# Minibinder mutations against a Gordonia ArsR family regulator

A leucine on one of the target's helices, surrounded by hydrophobic side chains from the starting binder, was the most distinctive residue of this site. The target was a putative ArsR family transcriptional regulator from Gordonia, and the binder was a three-helix minibinder of 67 residues. All structures and binding outcomes described here came from computation, not from experiment.

Target sequence: MYAHDEVRGWGAQGPSDDVIDAASVLLRMLADPTRMRILWLLGRREYDVATLAEDLQTARPAVSQHLAKLKLAGLVQSSKDGRRSVYSLRGLHLHELLTEVFSAADHQANALPDHRYNASMSPGRGRAG

Starting binder sequence: SREERIERFKEKFKYYARKFLKEAGDLDDEADEEVEFAAELIEEIMEANPGYTEEDLKNLAKNFAGV

Co-folded model of the target and the binder:
């Protein structure tokens, strides 16, 4: 009886040392506000360094440094579009993970009540900026 | 020394990354700058992986270059 062995078995032993090491690197990359914003933006569309720096209101050399770190960590990828590199998010799981991290952080901040009921306002309040 | 080993690994990373990028036709000024920035992380990676080898480093550079 191993009828569904394709499901991951994170039992009492937990994941392997290799998975733990990879998770540690991932979390270190996420523990930077600028890198989280970069990854969020890349989850929505592709960017080159100039357009990403503009949207982040951050100097291009700093954005380049973050992108190199994310690329080395395997979280983003790049390809050439003419003379410039265009960056994209590598894999779908990272976007979902960031969504959960932001949701949990939002809950702790109590910025948006989770138990609003029968409010006359739309559920999606929308906030500028 | 440990510092000398780290510097040697940084230089080897840059060498391999540039080599793979050039072979793929992707080595330009922007890619070269990325290689320099990425090399700054080699120390941190080696500290997180005490048994890190030159073969591991070459594979890292290959993956970085997208090959």
């Amino acid at each position: 009886m191993y009828a569904h062995d394709e499901v991951r078995g994170w039992g009492a032993q937990g994941p392997s040392d290799d998975v733990i090491d990879a998770a540690s690197v991932l979390l270190r990359m996420l523990a930077d506000p600028t890198r989280m914003r970069i990854l969020w933006l890349l989850g929505r569309r592709e960017y080159d360094v100039a357009t990403l720096a503009e949207d982040l209101q951050t100097a291009r050399p700093a954005v380049s440094q973050h992108l190199a770190k994310l690329k080395l960590a395997g979280l983003v990828q790049s390809s050439k579009d003419g003379r410039r590199s265009v960056y994209s998010l590598r894999g779908l799981h990272l976007h979902e993970l960031l969504t959960e991290v932001f949701s949990a952080a939002d809950h702790q901040a109590n910025a948006l009540p989770d138990h609003r009921y029968n409010a006359s306002m739309s559920p999606g309040r929308g906030r500028a900026g | 020394s440990r510092e000398e080993r780290i510097e040697r690994f940084k230089e080897k990373f840059k060498y391999y990354a540039r080599k793979f990028l050039k072979e793929a036709g992707d080595l330009d000024d922007e890619a070269d700058e990325e290689v320099e920035f990425a090399a700054e992380l080699i120390e941190e990676i080696m500290e997180a992986n005490p048994g890190y080898t030159e073969e591991d480093l070459k594979n890292l550079a290959k993956n970085f270059a997208g090959v």

That leucine, target L72, met binder F13 from helix 1, A38, L41 and I45 from helix 2, and L60 and F64 from helix 3. Binder F37 lay against target S64, Q65 and A68. Among the polar contacts, binder D28 and E34 formed salt bridges with target K80 and K71, respectively. In each round, a script mutated the best design so far, called the reference, and the variant was compared with it.

## Round 1: D26E

D26E left predicted binding essentially unchanged. This binder loop residue only grazed target K80, whether it was aspartate or glutamate. The extra methylene lengthened the acidic side chain without producing a salt bridge, and the starting design remained the reference.

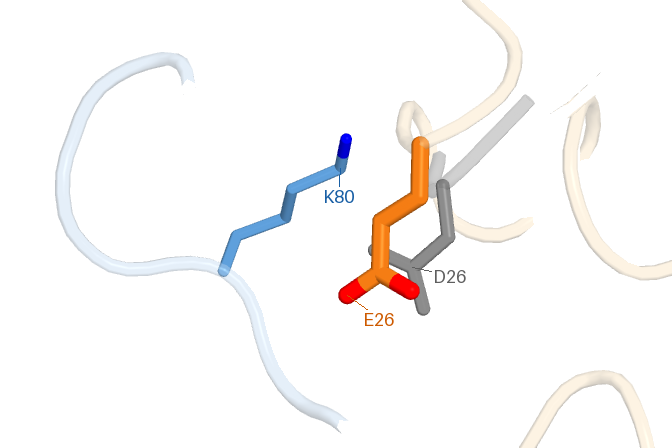
D26E near target K80, with the old side chain in gray, the new one in orange and the target in blue, as in all close-ups. Throughout, dashed lines are the polar contacts of just the one model drawn; some don't hold up in repeat predictions, and the text doesn't count them.

## Round 2: I45V

The I45V variant ranked about level with the reference. In binder helix 2, isoleucine rested against target L72, whereas valine, one carbon smaller, scarcely reached it. That contact appeared to matter little here, perhaps because several other binder residues also covered the leucine. The mutation was not kept.

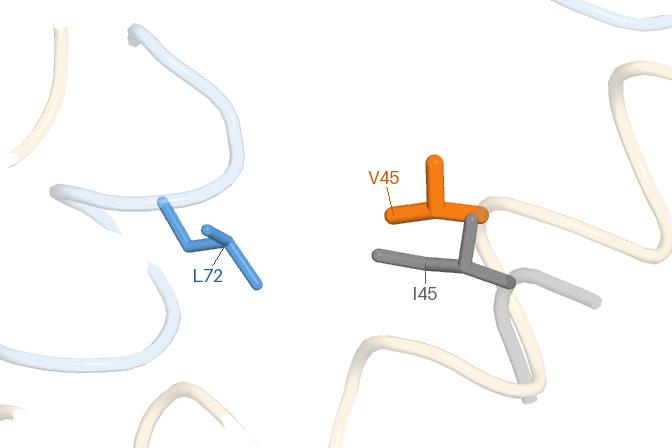
I45V beside target L72.

## Round 3: D26E/F37Y

D26E/F37Y was predicted to boost binding. Binder residue 26 went from a marginal contact with target K80 to no lasting contact. In helix 2, the new tyrosine stayed against target S64 and Q65 but gave up phenylalanine's contact with A68.

Because D26E alone had been neutral, F37Y was the likelier cause. Tyrosine adds a hydroxyl to the aromatic ring, which may have suited the polar serine and glutamine, although no new hydrogen bond appeared. Both mutations entered the reference.

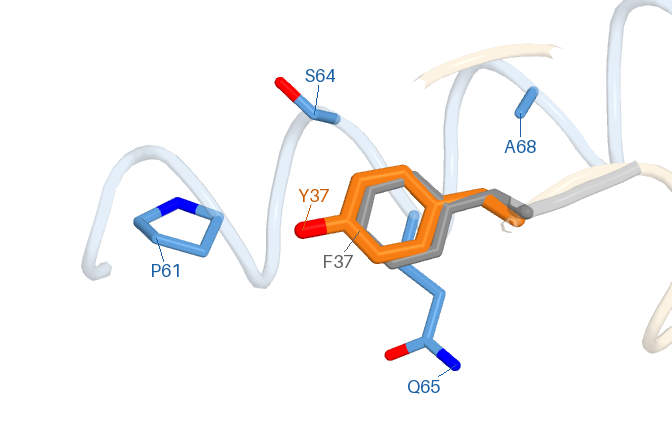
F37Y with target P61, S64, Q65 and A68.

## Round 4: N49I

Predicted affinity increased with N49I. In the loop after binder helix 2, asparagine had only brushed target D21, while isoleucine settled against both D21 and V25. Binder A48 also gained packing with target R28, as did binder E34 with target A68 and K71.

A branched hydrocarbon side chain is a natural partner for valine, so the gain plausibly came from extending the hydrophobic interface to target V25. This variant became the reference.

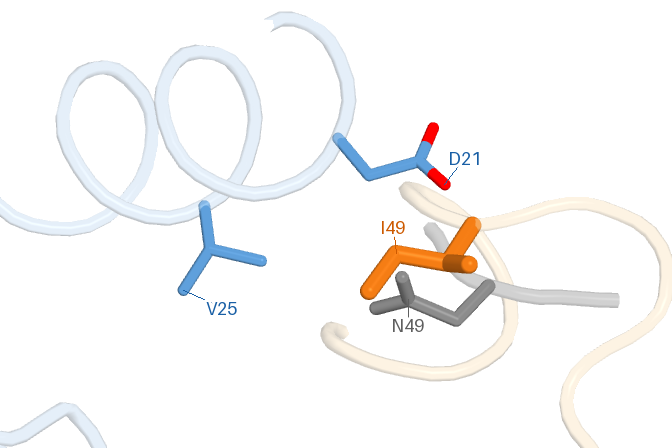
N49I beside target D21 and V25.

## Round 5: A48H

The predicted effect of A48H was negative. At the end of binder helix 2, alanine had rested on target R28. Histidine kept that contact, added a hydrogen bond to R28 and reached target V25, but binder E34 lost its packing against target K71.

The larger ring may have shifted the helix, so that local gains came at a cost farther along it. The reference kept its alanine.

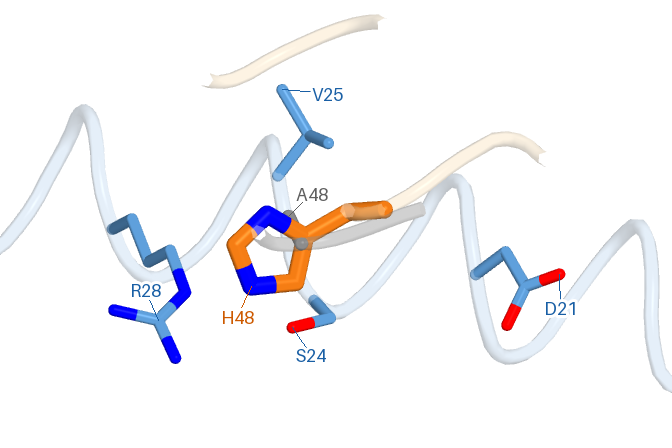
A48H among target D21, S24, V25 and R28.

## Round 6: I42M/A48E

I42M/A48E ranked far worse and was discarded. In the reference's helix 2, I42 lay just within reach of target L72, and A48 leaned on target R28. The variant could not be placed reliably on the target, so its contacts offered no explanation. Glutamate might seem a good partner for arginine, but its effect could not be separated from that of the methionine.

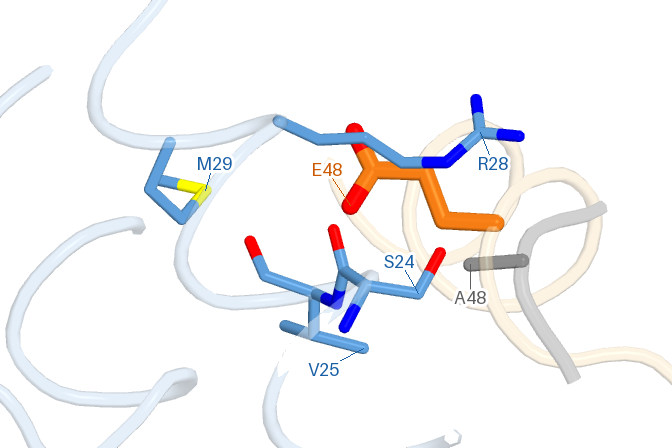
A48E with target S24, V25, R28 and M29, the variant superimposed on the earlier design's pose.

## Round 7: E40R/L60F

E40R/L60F was predicted to diminish binding sharply. In the reference, binder E40 in helix 2 formed a salt bridge with target K69, and binder L60 in helix 3 touched target L72. No dependable binding arrangement emerged for the variant.

Arginine would have put a positive charge near the lysine, and phenylalanine might have crowded the packing around the leucine. Either could have contributed, and neither was kept.

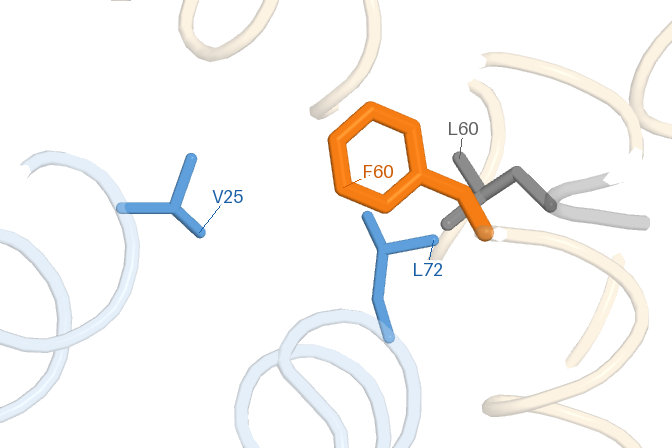
L60F with target V25 and L72.

## Round 8: L60P

With L60P alone, predicted binding was greatly reduced. Binder L60 had helped enclose target L72, and with proline there the binder's position became uncertain. Proline lacks the backbone amide hydrogen that a helix uses for hydrogen bonding, so it probably disturbed helix 3 as well as removing a hydrophobic contact. The reference stood.

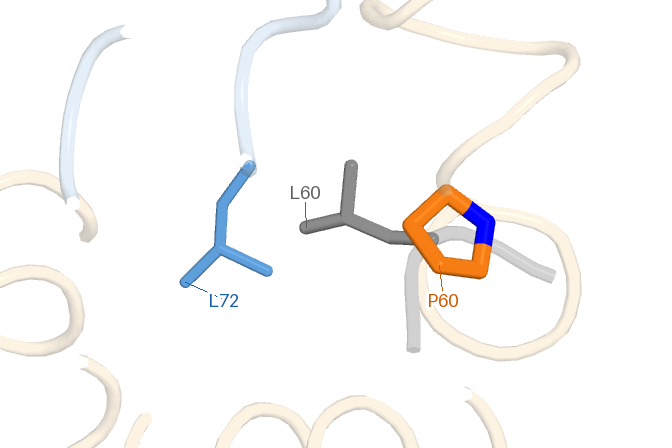
L60P next to target L72.

## Round 9: Y37T/I42S/A48V

Predicted affinity decreased steeply with Y37T/I42S/A48V. These binder helix 2 positions had supplied packing against target S64 and Q65 (Y37), a faint contact with L72 (I42) and packing against R28 (A48). The variant had no trustworthy placement.

Losing the aromatic ring, or putting polar serine where isoleucine may have supported the fold, could have been costly, but no mutation was isolated. All three were dropped.

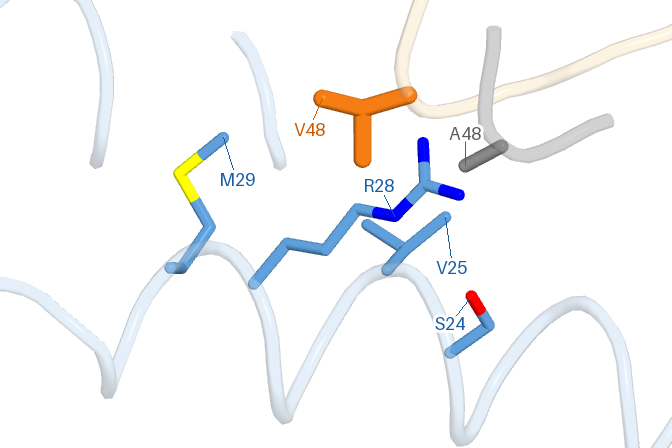
A48V with target S24, V25, R28 and M29.

## Round 10: F64S

F64S had a strongly negative predicted effect. From binder helix 3, phenylalanine had covered target K71 and L72, whereas serine only skimmed L72. Binder I45 also traded target L72 for V25, and binder E44 gained a salt bridge with target K69.

An aromatic ring can shield both a leucine and the hydrocarbon stem of a lysine. The new contacts apparently could not make up for losing that cover, and F64 was retained.

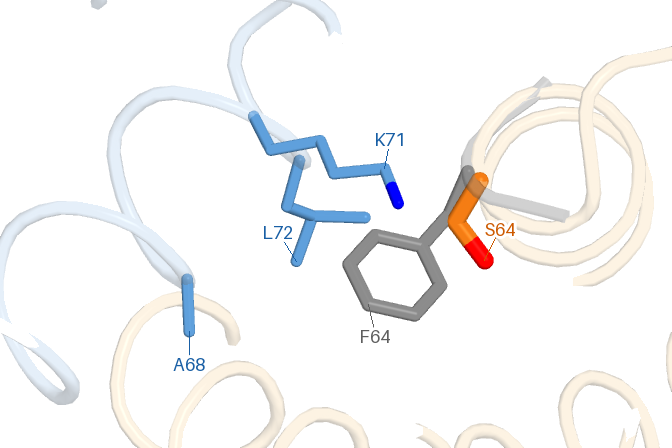
F64S facing target A68, K71 and L72.

## Round 11: A48S

A48S ranked worse than the reference. Alanine's packing against target R28 gave way to glancing contacts with V25 and R28, and binder E34 no longer lay against target A68 and K71.

Serine is only a little larger than alanine, so bulk was an unlikely cause. Its polarity or weaker preference for helices may have loosened the seating of helix 2. The mutation was set aside.

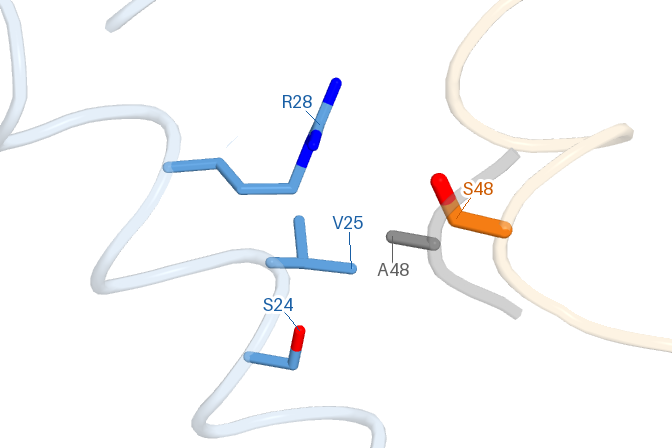
A48S near target S24, V25 and R28.

## Round 12: L41I/A48W/L60F

Predicted binding was much reduced by L41I/A48W/L60F. In the reference, binder L41 touched target M29, K69 and L72, binder A48 met target R28, and binder L60 met target L72. The variant's modelled complex was too uncertain to give contacts.

Branching near the backbone at 41 and large rings at 48 and 60 could each have hindered a close fit. L60F had now appeared in two poorly ranked variants, though never alone. Nothing was carried forward.

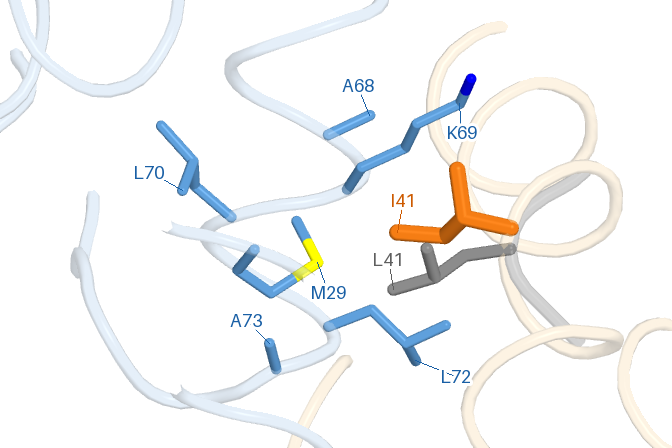
L41I with target M29, A68, K69 and L72, the variant superimposed on the earlier design's pose.

## Round 13: E34Q/L41G/K58R

E34Q/L41G/K58R was predicted to boost binding greatly. In binder helix 2, Q34 gave up glutamate's salt bridge and packing with target K71. It kept the contact with target A68 and the hydrogen bond to Y87, and added hydrogen bonds to the side chain and backbone of target S64. Unlike a carboxylate, glutamine's amide can donate hydrogen bonds as well as accept them.

Binder L41 had pressed against target M29, K69 and L72, while glycine hardly reached the last two. Residue 58 in binder helix 3 made no persistent target contact before or after. Elsewhere, binder I42 closed onto target L72, binder E44 replaced E40 as the salt bridge partner of target K69, and the backbone of binder A48 hydrogen-bonded to target S24.

Removing the leucine may have let helix 2 settle closer while glutamine anchored it, but the credit belonged to the combination. All three mutations joined the reference.

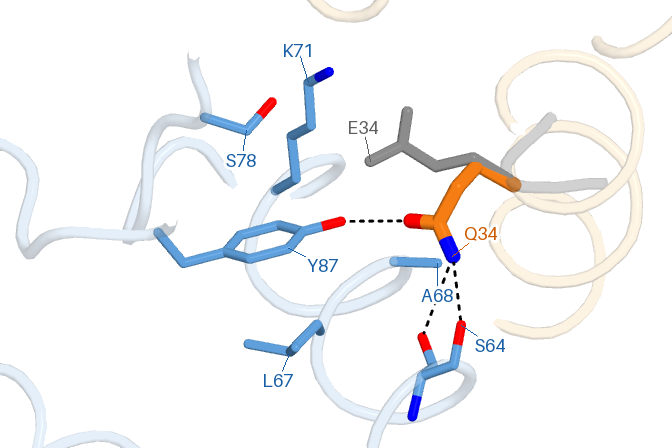
E34Q with target S64, A68, K71 and Y87.

## Round 14: A48V

Predicted binding was about the same with A48V. Like alanine, valine fitted against target S24, V25 and R28, although the backbone hydrogen bond to S24 disappeared. A little more nonpolar surface may have offset that loss. The position tolerated valine in this background, but the reference did not change.

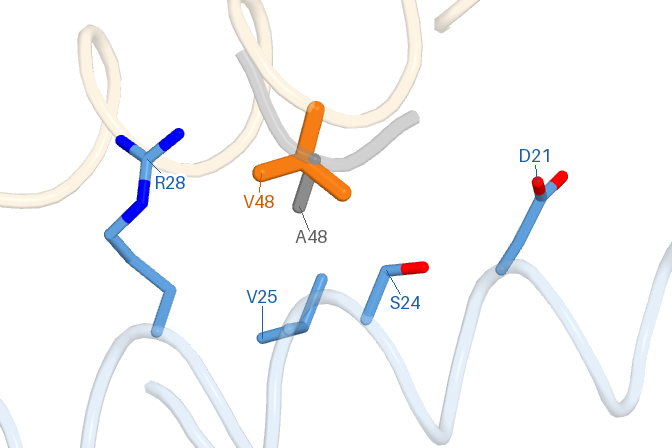
A48V among target D21, S24, V25 and R28.

## Round 15: I49Y

I49Y decreased predicted affinity. In the binder loop, tyrosine kept isoleucine's contact with target D21 but not with V25, and binder A48 lost its backbone hydrogen bond to target S24. Together with round 4, this suggested that a compact aliphatic group against target V25 mattered more than side-chain size. Isoleucine stayed.

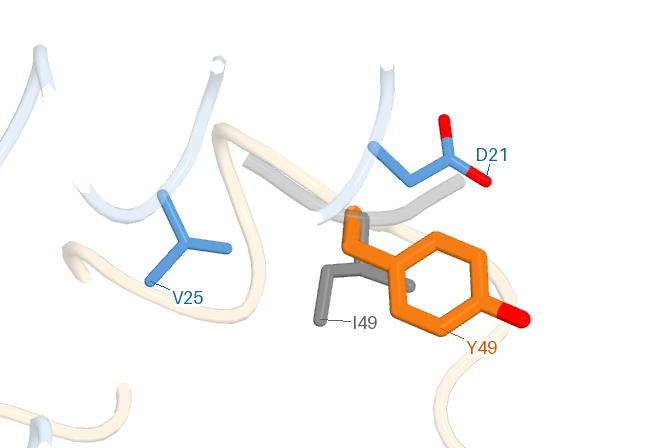
I49Y beside target D21 and V25.

## Round 16: E30R/I45V/A48Q

The E30R/I45V/A48Q variant ranked far worse. Early in binder helix 2, E30 had formed a salt bridge with target K80 and a hydrogen bond to S85. Arginine exchanged these for a hydrogen bond to the backbone of target R83. Binder V45 kept target L72 but lost V25, and binder Q48 kept target R28 but lost S24 and V25.

Both ends of the helix thus gave up contacts, and the charge reversal may have added repulsion, though each mutation's share was unknown. I45V had been neutral earlier, but in a design where it had no packing with target V25 to lose. The variant was rejected.

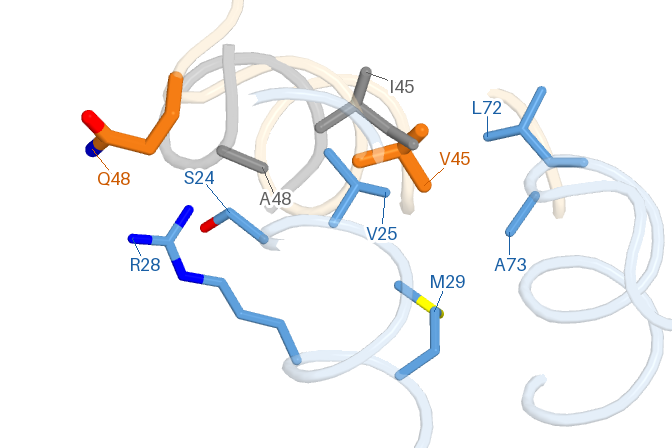
A48Q and I45V with target S24, V25, R28, M29 and L72.

## The final design

The best design came from round 13 and carried D26E/E34Q/F37Y/L41G/N49I/K58R. It ranked far better than the start, and its interface was predicted with confidence.

Final binder sequence: SREERIERFKEKFKYYARKFLKEAGELDDEADEQVEYAAEGIEEIMEAIPGYTEEDLRNLAKNFAGV

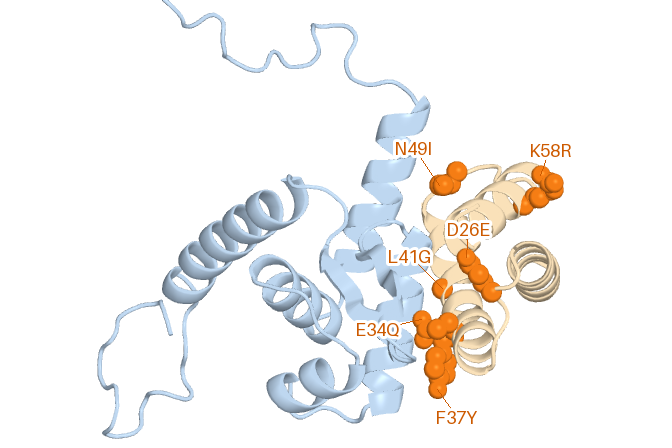
The whole final complex, with the target in pale blue, the binder in pale orange and the side chains that differ from the start as orange spheres.

## What the target wanted from a binder

The predictions favored hydrophobic cover for target L72, supplied by binder F13, A38, I42, I45, L60 and F64. Beside target V25, they favored isoleucine over asparagine or tyrosine at binder position 49, and a small nonpolar residue, alanine or valine, at 48.

Along the polar part of the site, they favored tyrosine at binder position 37 against target S64 and Q65. Binder Q34, hydrogen-bonded to target S64 and Y87, was favored as part of a set with G41 and R58. Acidic binder residues met the target's basic ones: D28 and E30 paired with target K80, E44 with target R35 and K69, and E47 with target R28.

The predictions argued against proline at binder position 60, serine at 64, and histidine or serine at 48. Charge reversals at 30 and 40, replacements of I42, phenylalanine at 60, and glutamate, glutamine or tryptophan at 48 also called for caution, although they were tested only alongside other mutations.